# A nanobody against a helix-turn-helix regulator from Morganella

How can a binder grip a surface where nonpolar side chains alternate with amides, positive charges and exposed backbone? It has to cover the oily patches while giving the polar groups partners to replace the water they lose. That is the problem facing a nanobody (VHH) on this helix-turn-helix transcriptional regulator from Morganella. All structures and binding effects here are computed, and however believable, they have not been measured.

Target sequence: MTNKNIYISAQVGHRIRVIRKSLSISGKQLAQIVGISQQQISRYETGKTTIMVDTLVYISRALNVPVSELLPQHCDNLKTIS

Starting nanobody: QVQLVESGGGLVQAGGSLRLSCAASGSITNIYMMGWYRQAPGKERELVAAITDTGTLVYADSVKGRFTISRDNAKNTVYLQMNSLKPEDTAVYYCNFMTGYYYYSSGGRKRYWGKGTPVTVSS

The predicted pose of the binder on its target:
């Protein structure tokens, strides 16, 4: 695990949490919709672990947003991190 | 314009039952999830129950085992069977349909809300 992966995961996790709360969906409820544990949702939302692409797609469907809304806005942010 | 219409609310004594229903007034395509929210005066809105197009069921902990959500895909109708009602279940209940295309970032995604149906559970 590298610091770059943690930083990207933190941005993605933050977006998941913001959107989830705007829909009045609990972390437990999101976990049930996606089919994973509540603890795993919490690890994703706090950026403590990376999210596989398939899982990210399932989360975007559960939150009714395109997957692009869960990703960093521009790849240029990744360049400056390095 | 498509509207969601709730029915089945009302006044009921604690321990009683109510069945809520919600149907669209027109055609809605690609419905991903149908659900019921509730909001009591002075409280935050909460998701009570939801059912996805694949049949996944979600409930708030406070209603699990007492409420049952179901849908009729042919009629684009969602139901909430509420048993063993408690005064704490008193709220306005709103139905919600979510549509969307999950393969790409654009198009098709909409959220529809009903106007709400009041439920009062007397002690």
């Amino acid at each position: 695990m590298t610091n770059k992966n943690i930083y990207i995961s933190a941005q993605v996790g933050h977006r998941i949490r913001v959107i989830r709360k705007s829909l009045s969906i609990s972390g437990k409820q999101l976990a049930q919709i996606v089919g994973i544990s509540q603890q795993q949702i919490s690890r994703y939302e706090t950026g403590k672990t990376t999210i596989m692409v398939d899982t990210l797609v399932y989360i975007s469907r559960a939150l009714n947003v395109p997957v692009s809304e869960l990703l960093p806005q521009h790849c240029d942010n990744l360049k400056t991190i390095s | 314009q498509v509207q969601l219409v709730e029915s089945g609310g009302g006044l009921v004594q604690a321990g009683g039952s109510l069945r809520l229903s919600c149907a669209a007034s027109g055609s809605i395509t690609n419905i991903y999830m149908m659900g019921w929210y509730r909001q009591a005066p002075g409280k935050e809105r909460e998701l009570v129950a939801a059912i996805t197009d694949t049949g996944t069921l979600v409930y708030a902990d406070s209603v699990k085992g007492r409420f049952t959500i179901s849908r009729d895909n042919a009629k684009n109708t969602v139901y909430l069977q509420m048993n063993s009602l408690k005064p704490e279940d008193t709220a306005v209940y709103y139905c919600n349909f979510m549509t969307g295309y999950y393969y790409y970032s654009s198009g098709g995604r909409k959220r529809y809300w009903g106007k709400g149906t009041p439920v009062t559970v007397s002690s």

Numbering runs sequentially along each chain, without an antibody scheme. Every substitution is in the binder, and each step is compared with the reference, the best design so far.

## The CDR2 and CDR3 contact patches

What comes of T to I at position 56 with V to L at position 58? The design is predicted to bind more weakly, so the start remains the reference. In CDR2, I56 settles against the target's I33, while L58 trades the target's Q29 for Q32 and keeps I33. The pose shifts and the binder's M33 loses its packing, perhaps because the bulkier pair needs more room.

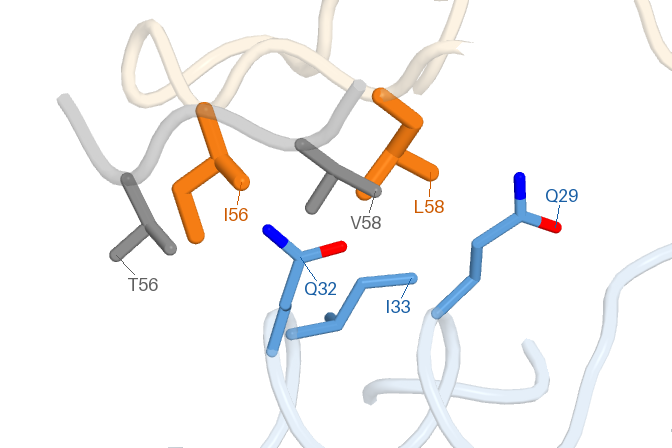
T56I and V58L beside target Q29, Q32 and I33, with old side chains gray, new ones orange and target residues blue. Throughout, dashed lines are the polar contacts of just the one model drawn; the text goes by what most predictions agree on, which may be fewer bonds.

How about Y to L at position 104 and R to I at position 109? Predicted binding is essentially unchanged, and neither is kept. L104 gives up a faint contact with the target's P66. I109 still lies against N64 and P66 but cannot make arginine's hydrogen bond to the N64 backbone, which suggests that bond is dispensable.

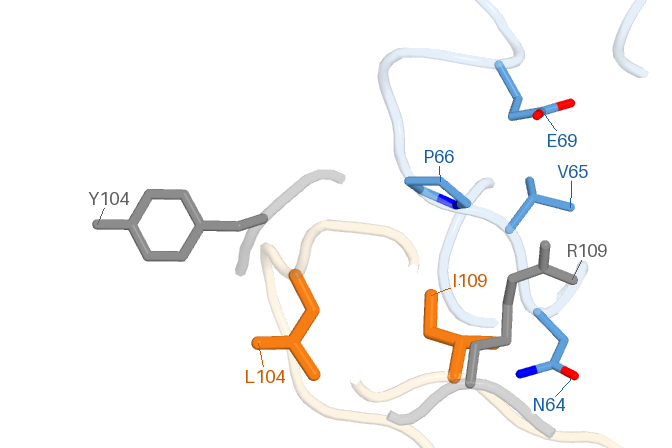
Y104L and R109I with target N64, V65, P66 and E69.

What follows from G to K at position 100 and Y to W at position 101? Predicted binding is improved, and both enter the reference. Neither CDR3 position had a steady contact before. Now W101 covers the target's N64, V65 and P66, the backbones of W101 and T99 hydrogen-bond to N64, and K100 brushes it. A broad indole suits proline's nonpolar ring, though the two substitutions share the credit.

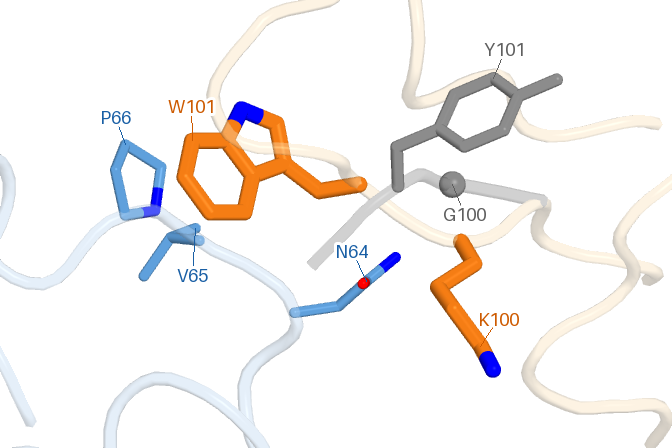
G100K and Y101W at target N64, V65 and P66, with the old binder laid onto the new pose.

What does T to R at position 56 do alongside R to T at position 109? Predicted binding stays about level, and the reference stands. R56 reaches the backbone of the target's Q32 with a hydrogen bond, while the short T109 loses the one to N64. The effects may cancel, or both may be small.

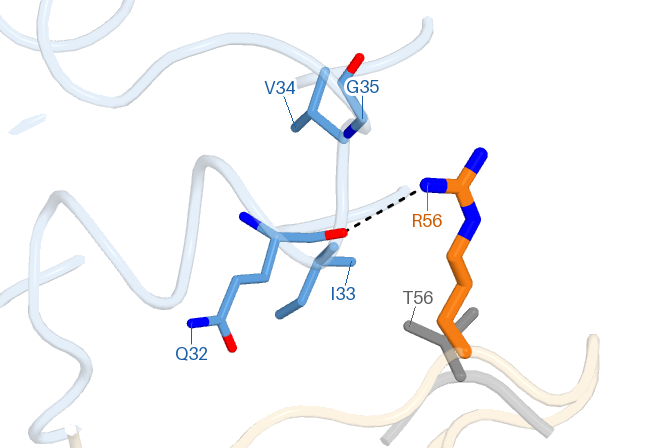
T56R near target Q32, I33, V34 and G35.

## CDR1, CDR2 and their CDR3 partners

How does the design take Y to R at position 32 and V to T at position 58? It is predicted to bind far more weakly, with no reliable pose, and is dropped. Y32 had hydrogen-bonded to the backbone of the target's R61 and A62, and V58 had rested on Q29 and I33. A positive charge near R61 or a hydroxyl against I33 could each be unfavorable.

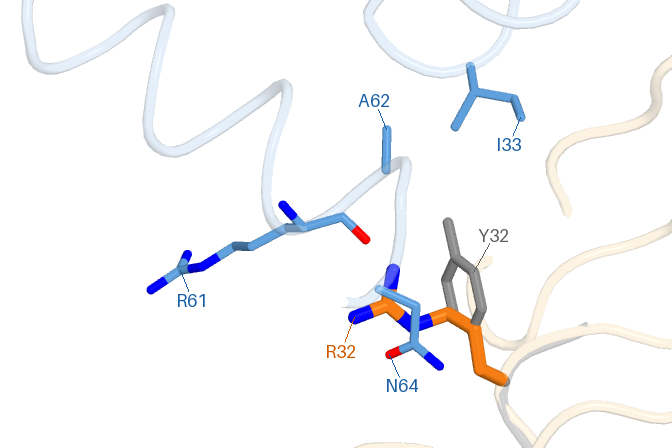
Y32R near target I33, R61, A62 and N64, with the variant laid onto the earlier pose.

And Y to Q at position 59 with R to K at position 111? Predicted binding is greatly reduced, no convincing pose emerges, and the pair is discarded. Y59 only skimmed the target's Q29 and Q32, and R111 leaned on L23. Such modest contacts do not explain so large a loss.

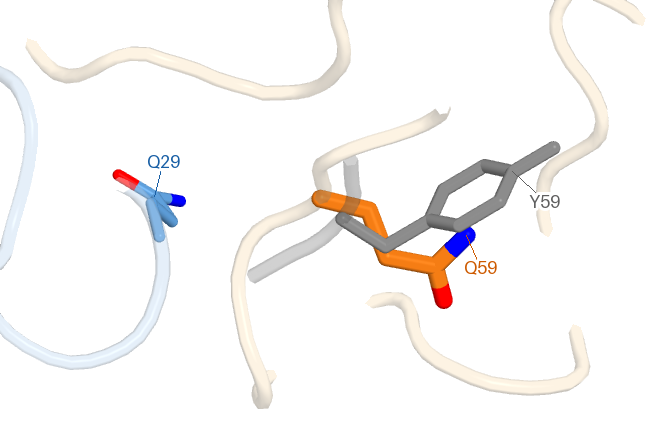
Y59Q beside target Q29.

What about Y to H at position 32 and L to N at position 57? This variant is predicted to bind more weakly and is set aside. H32 preserves tyrosine's contacts with the target's R61, A62 and N64. N57 loses a light touch on Q32, and the neighboring V58 moves from Q29 toward Q32. The smaller ring or the disturbed CDR2 packing could be responsible.

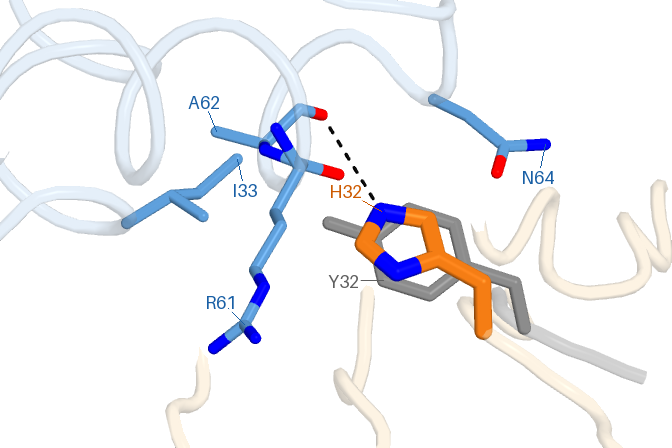
Y32H with target I33, R61, A62 and N64.

What happens with T to S at position 56 and L to M at position 57? Predicted binding falls sharply and the pose becomes uncertain, so the reference holds. Both original residues merely graze the target around Q32. Losing their branched side chains might loosen CDR2, but the contacts offer no clear cause.

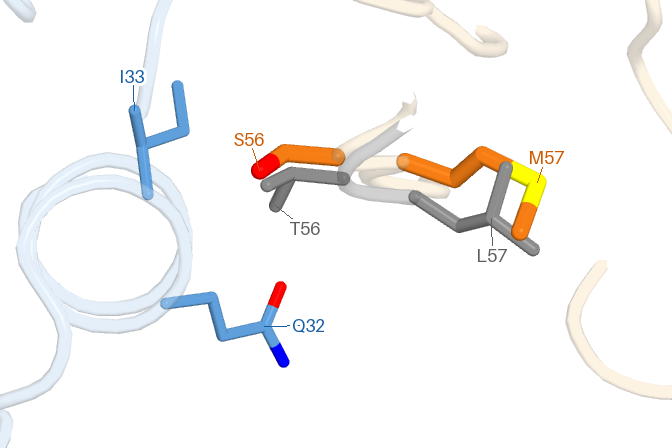
T56S and L57M near target Q32 and I33.

Where does T to I at position 56 lead when paired with Y to N at position 102? The design is predicted to bind more tightly and becomes the reference. I56 only brushes the target's Q32 and I33, as threonine did, and position 102 has no steady contact either way. Isoleucine is a reasonable neighbor for I33, but the contacts leave the gain unexplained.

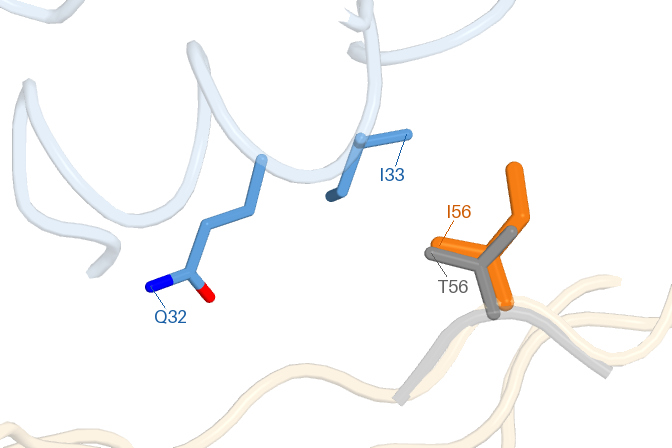
T56I beside target Q32 and I33.

## The CDR3 base and the CDR2 edge

What is the effect of M to R at position 98 and R to W at position 109? Predicted binding is much reduced, without a dependable pose, and neither is retained. M98 had nestled against the target's L23 and N64, and R109 had bonded to the backbone of L63 and N64. A charge beside leucine may be costly, and tryptophan may crowd the loop.

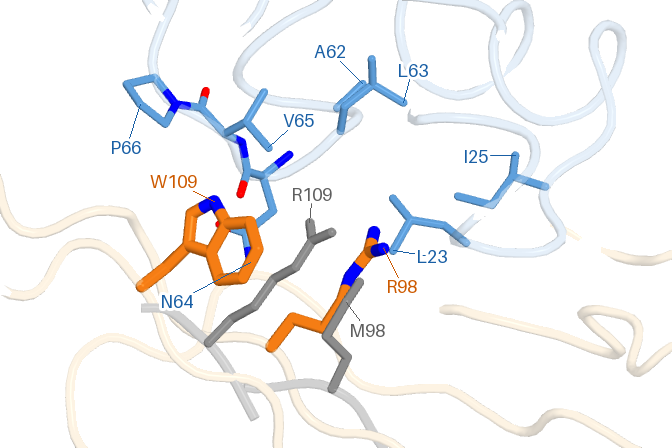
M98R and R109W among target L23, L63, N64, V65 and P66.

How do Y to W at position 59 and R to K at position 109 fare? There is no real change in predicted binding, or in the reference. The backbone of W59 gains hydrogen bonds to the target's Q29 and Q32, while K109 lets go of the target. As in earlier steps, a design can apparently do without arginine's bonds here.

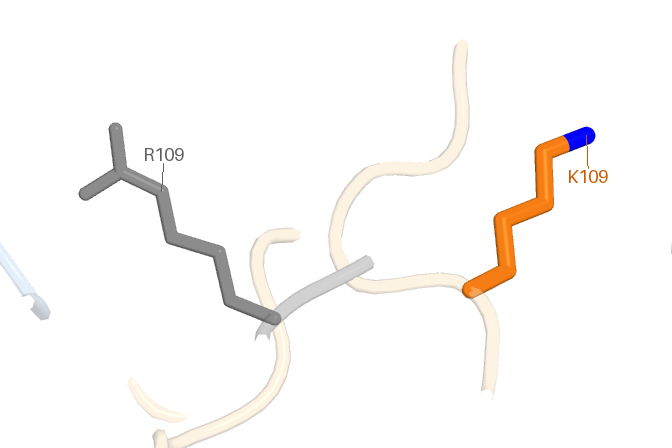
R109K, with the old binder laid onto the new pose and no target residue near enough to draw.

What of Y to R at position 59 and K to R at position 100? Predicted binding is reduced, and both are left behind. R59 stays marginal at the target's Q29 and Q32. R100 bonds to the backbone of the target's R61 but brings like charges together, and the binder's Y32 and R109 lose their bonds to R61 and N64 respectively. Repulsion is a plausible contributor.

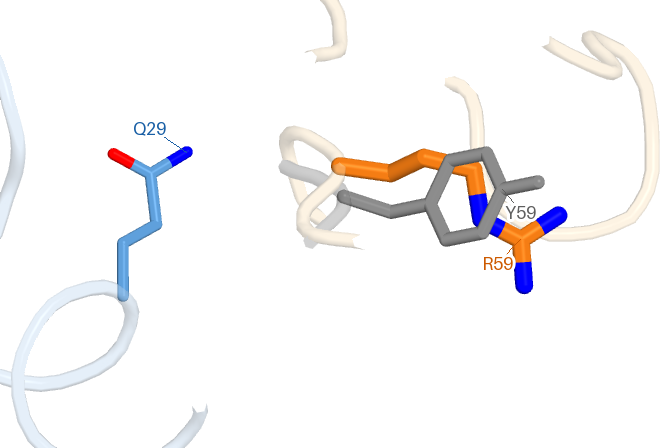
Y59R beside target Q29.

What results from V to Y at position 58 with T to S at position 99? The variant is predicted to bind much more weakly, lacks a trustworthy pose and goes no further. Tyrosine may be too large for valine's seat on the target's Q29 and I33. T99 had bonded to N64 through its backbone, which serine could in principle also do, but its branching might help hold that geometry.

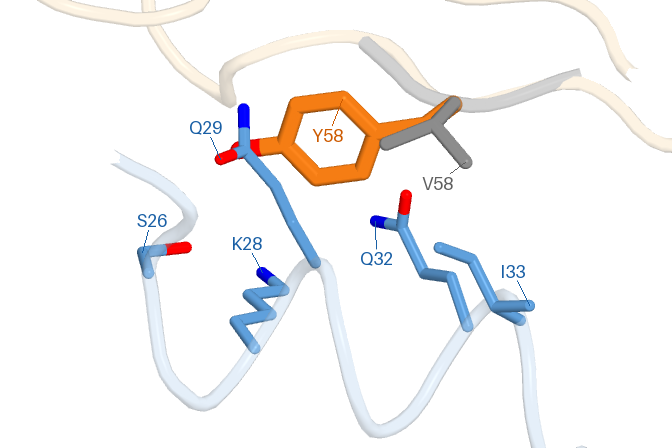
V58Y near target K28, Q29, Q32 and I33, with the variant laid onto the earlier pose.

How about L to I at position 57 and W to Y at position 101? Weaker binding is predicted, so the reference stays. Y101 retains tryptophan's contacts with the target's N64 and P66, while I57 slips off Q32. Elsewhere the binder's L47 loses Q29 and M98 loses L23, although Y59 gains a bond to Q29. The cost may lie in how the whole binder sits.

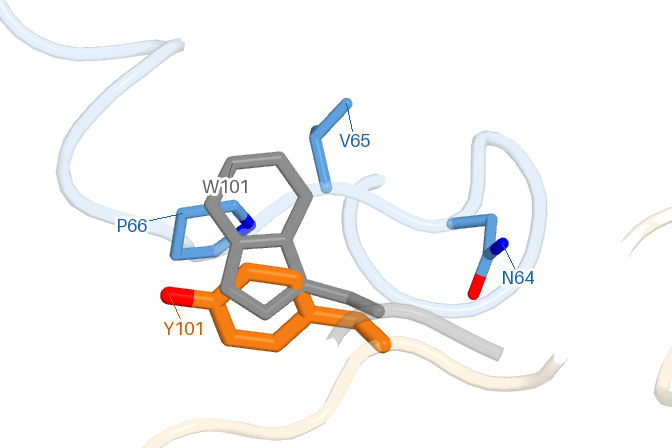
W101Y against target N64, V65 and P66.

## Along CDR3

What do T to S at position 99 and Y to K at position 103 bring? Predicted binding drops steeply, and the pair is rejected. S99 loses the backbone bond to the target's N64, and K103 loses tyrosine's slight contact with P66. The binder's Y32 and D61 also lose contacts. Both designs with S99 fare badly, hinting that this position needs more than serine offers.

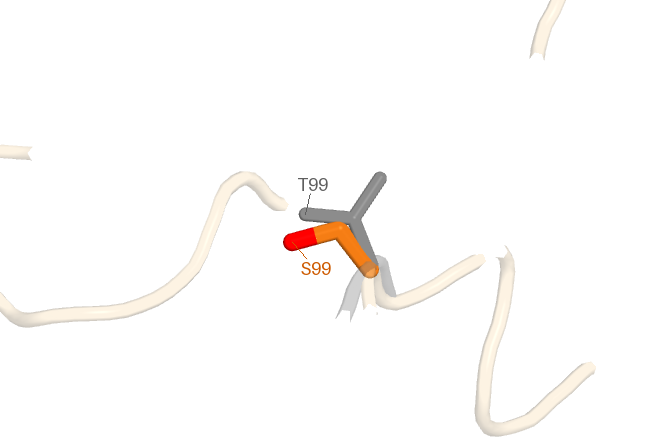
T99S, with the old binder laid onto the new pose and no target residue within drawing range.

And M to R at position 98 with Y to S at position 103? This design is predicted to bind far more weakly and is not kept. R98 only skims the target's L23 where methionine packed on L23 and N64, and S103 leaves P66. A new salt bridge from the binder's R109 to E69 does not compensate. R98 is suspect again, although Y103 is also missing in both this step and the previous one.

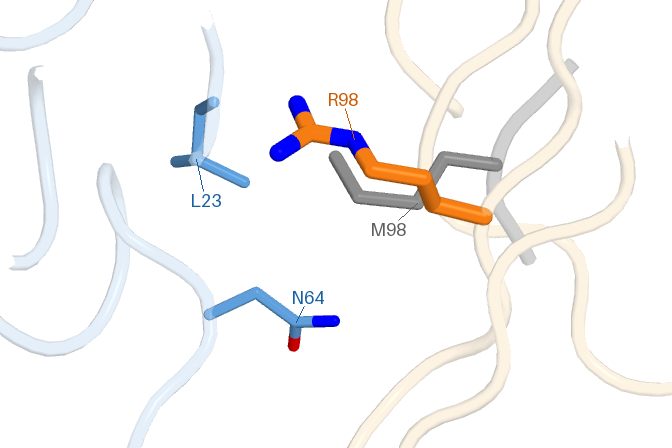
M98R between target L23 and N64.

What comes of T to I at position 99 and R to K at position 109? Tighter binding is predicted, making this the reference. I99 keeps the backbone bond to the target's N64, while K109 gives up arginine's contacts with L63 and N64. Since K109 brought no gain alongside W59, I99 is the likelier contributor, perhaps by steadying the strand with its branched side chain.

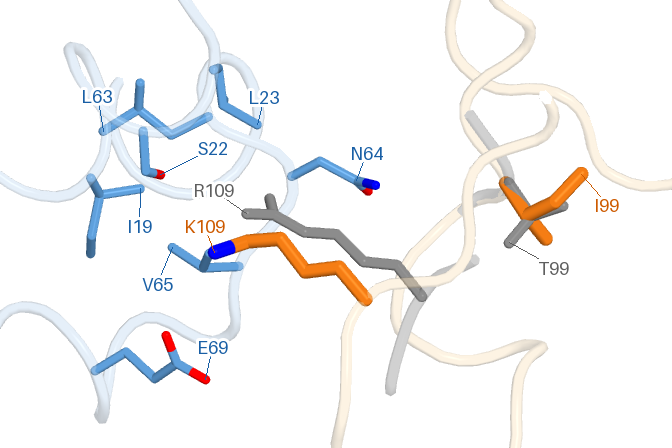
T99I and R109K near target L23, L63, N64, V65 and E69.

What happens with K to R at position 109 and R to Y at position 111? Predicted binding is about the same, and the reference is retained. Position 109 makes no steady contact with either residue. Y111 rests on the target's L23, which arginine only brushed, but this seemingly suitable packing brings no evident benefit.

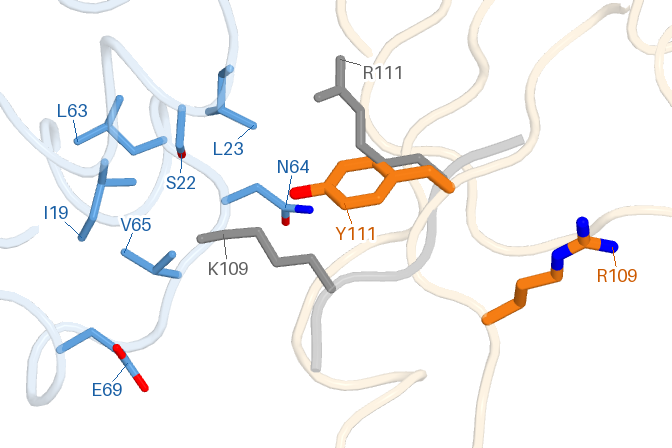
K109R and R111Y near target S22, L23, N64 and E69.

How does the design respond to K to G at position 100 and K to R at position 109? Predicted binding is reduced, so neither is adopted. R109 bonds to the backbone of the target's N64 and forms a salt bridge with E69. However, I99 and W101 lose their backbone bonds to N64, and W101 leaves P66. Flexible glycine may loosen this stretch, or arginine may compete for N64.

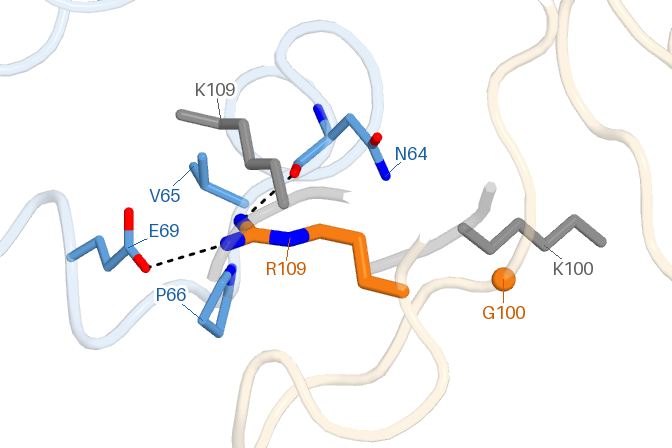
K100G and K109R at target N64, V65, P66 and E69, with the old binder laid onto the new pose.

## What the target asks of a binder

The best design carries I56, I99, K100, W101, N102 and K109. It is predicted to bind far more tightly than the start, with a confidently modelled interface.

Final nanobody: QVQLVESGGGLVQAGGSLRLSCAASGSITNIYMMGWYRQAPGKERELVAAITDTGILVYADSVKGRFTISRDNAKNTVYLQMNSLKPEDTAVYYCNFMIKWNYYSSGGKKRYWGKGTPVTVSS

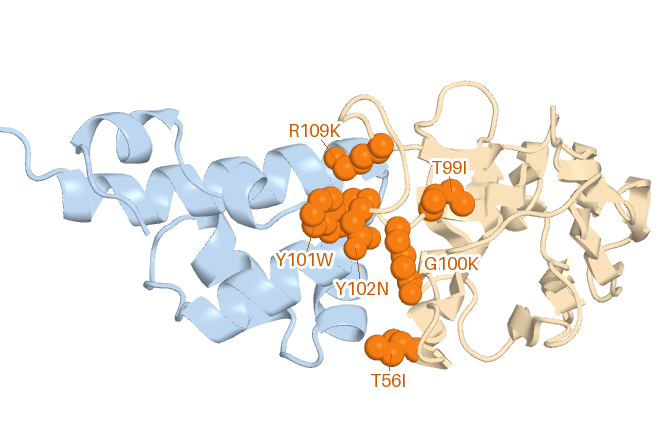
The final complex, with the target pale blue, the binder pale orange and side chains that differ from the start as orange spheres.

The predictions favor a CDR3 whose backbone meets the target's N64. That means a branched residue at binder position 99, lysine at 100, a broad aromatic at 101 over V65 and P66, and uncharged M98 alongside. The binder's Y32 supplies a ring and hydrogen bonding at the target's A62 and R61.

On the other helix, the predictions favor compact, nonpolar V58 against the target's Q29 and I33, with I56 nearby and L57 retained. The framework contributes too: Y37 meets the target's L23 and S24, L47 meets S24 and Q29, and D61 offers a negative charge to K28.

The models argue against arginine at binder positions 32, 98 and 100, serine at 99, a larger or polar residue at 58, and removing Y103. Because substitutions come in pairs, each of these warnings is an inference. Extra hydrogen bonds or salt bridges from position 109 appear to count for less than keeping the CDR3 backbone against N64.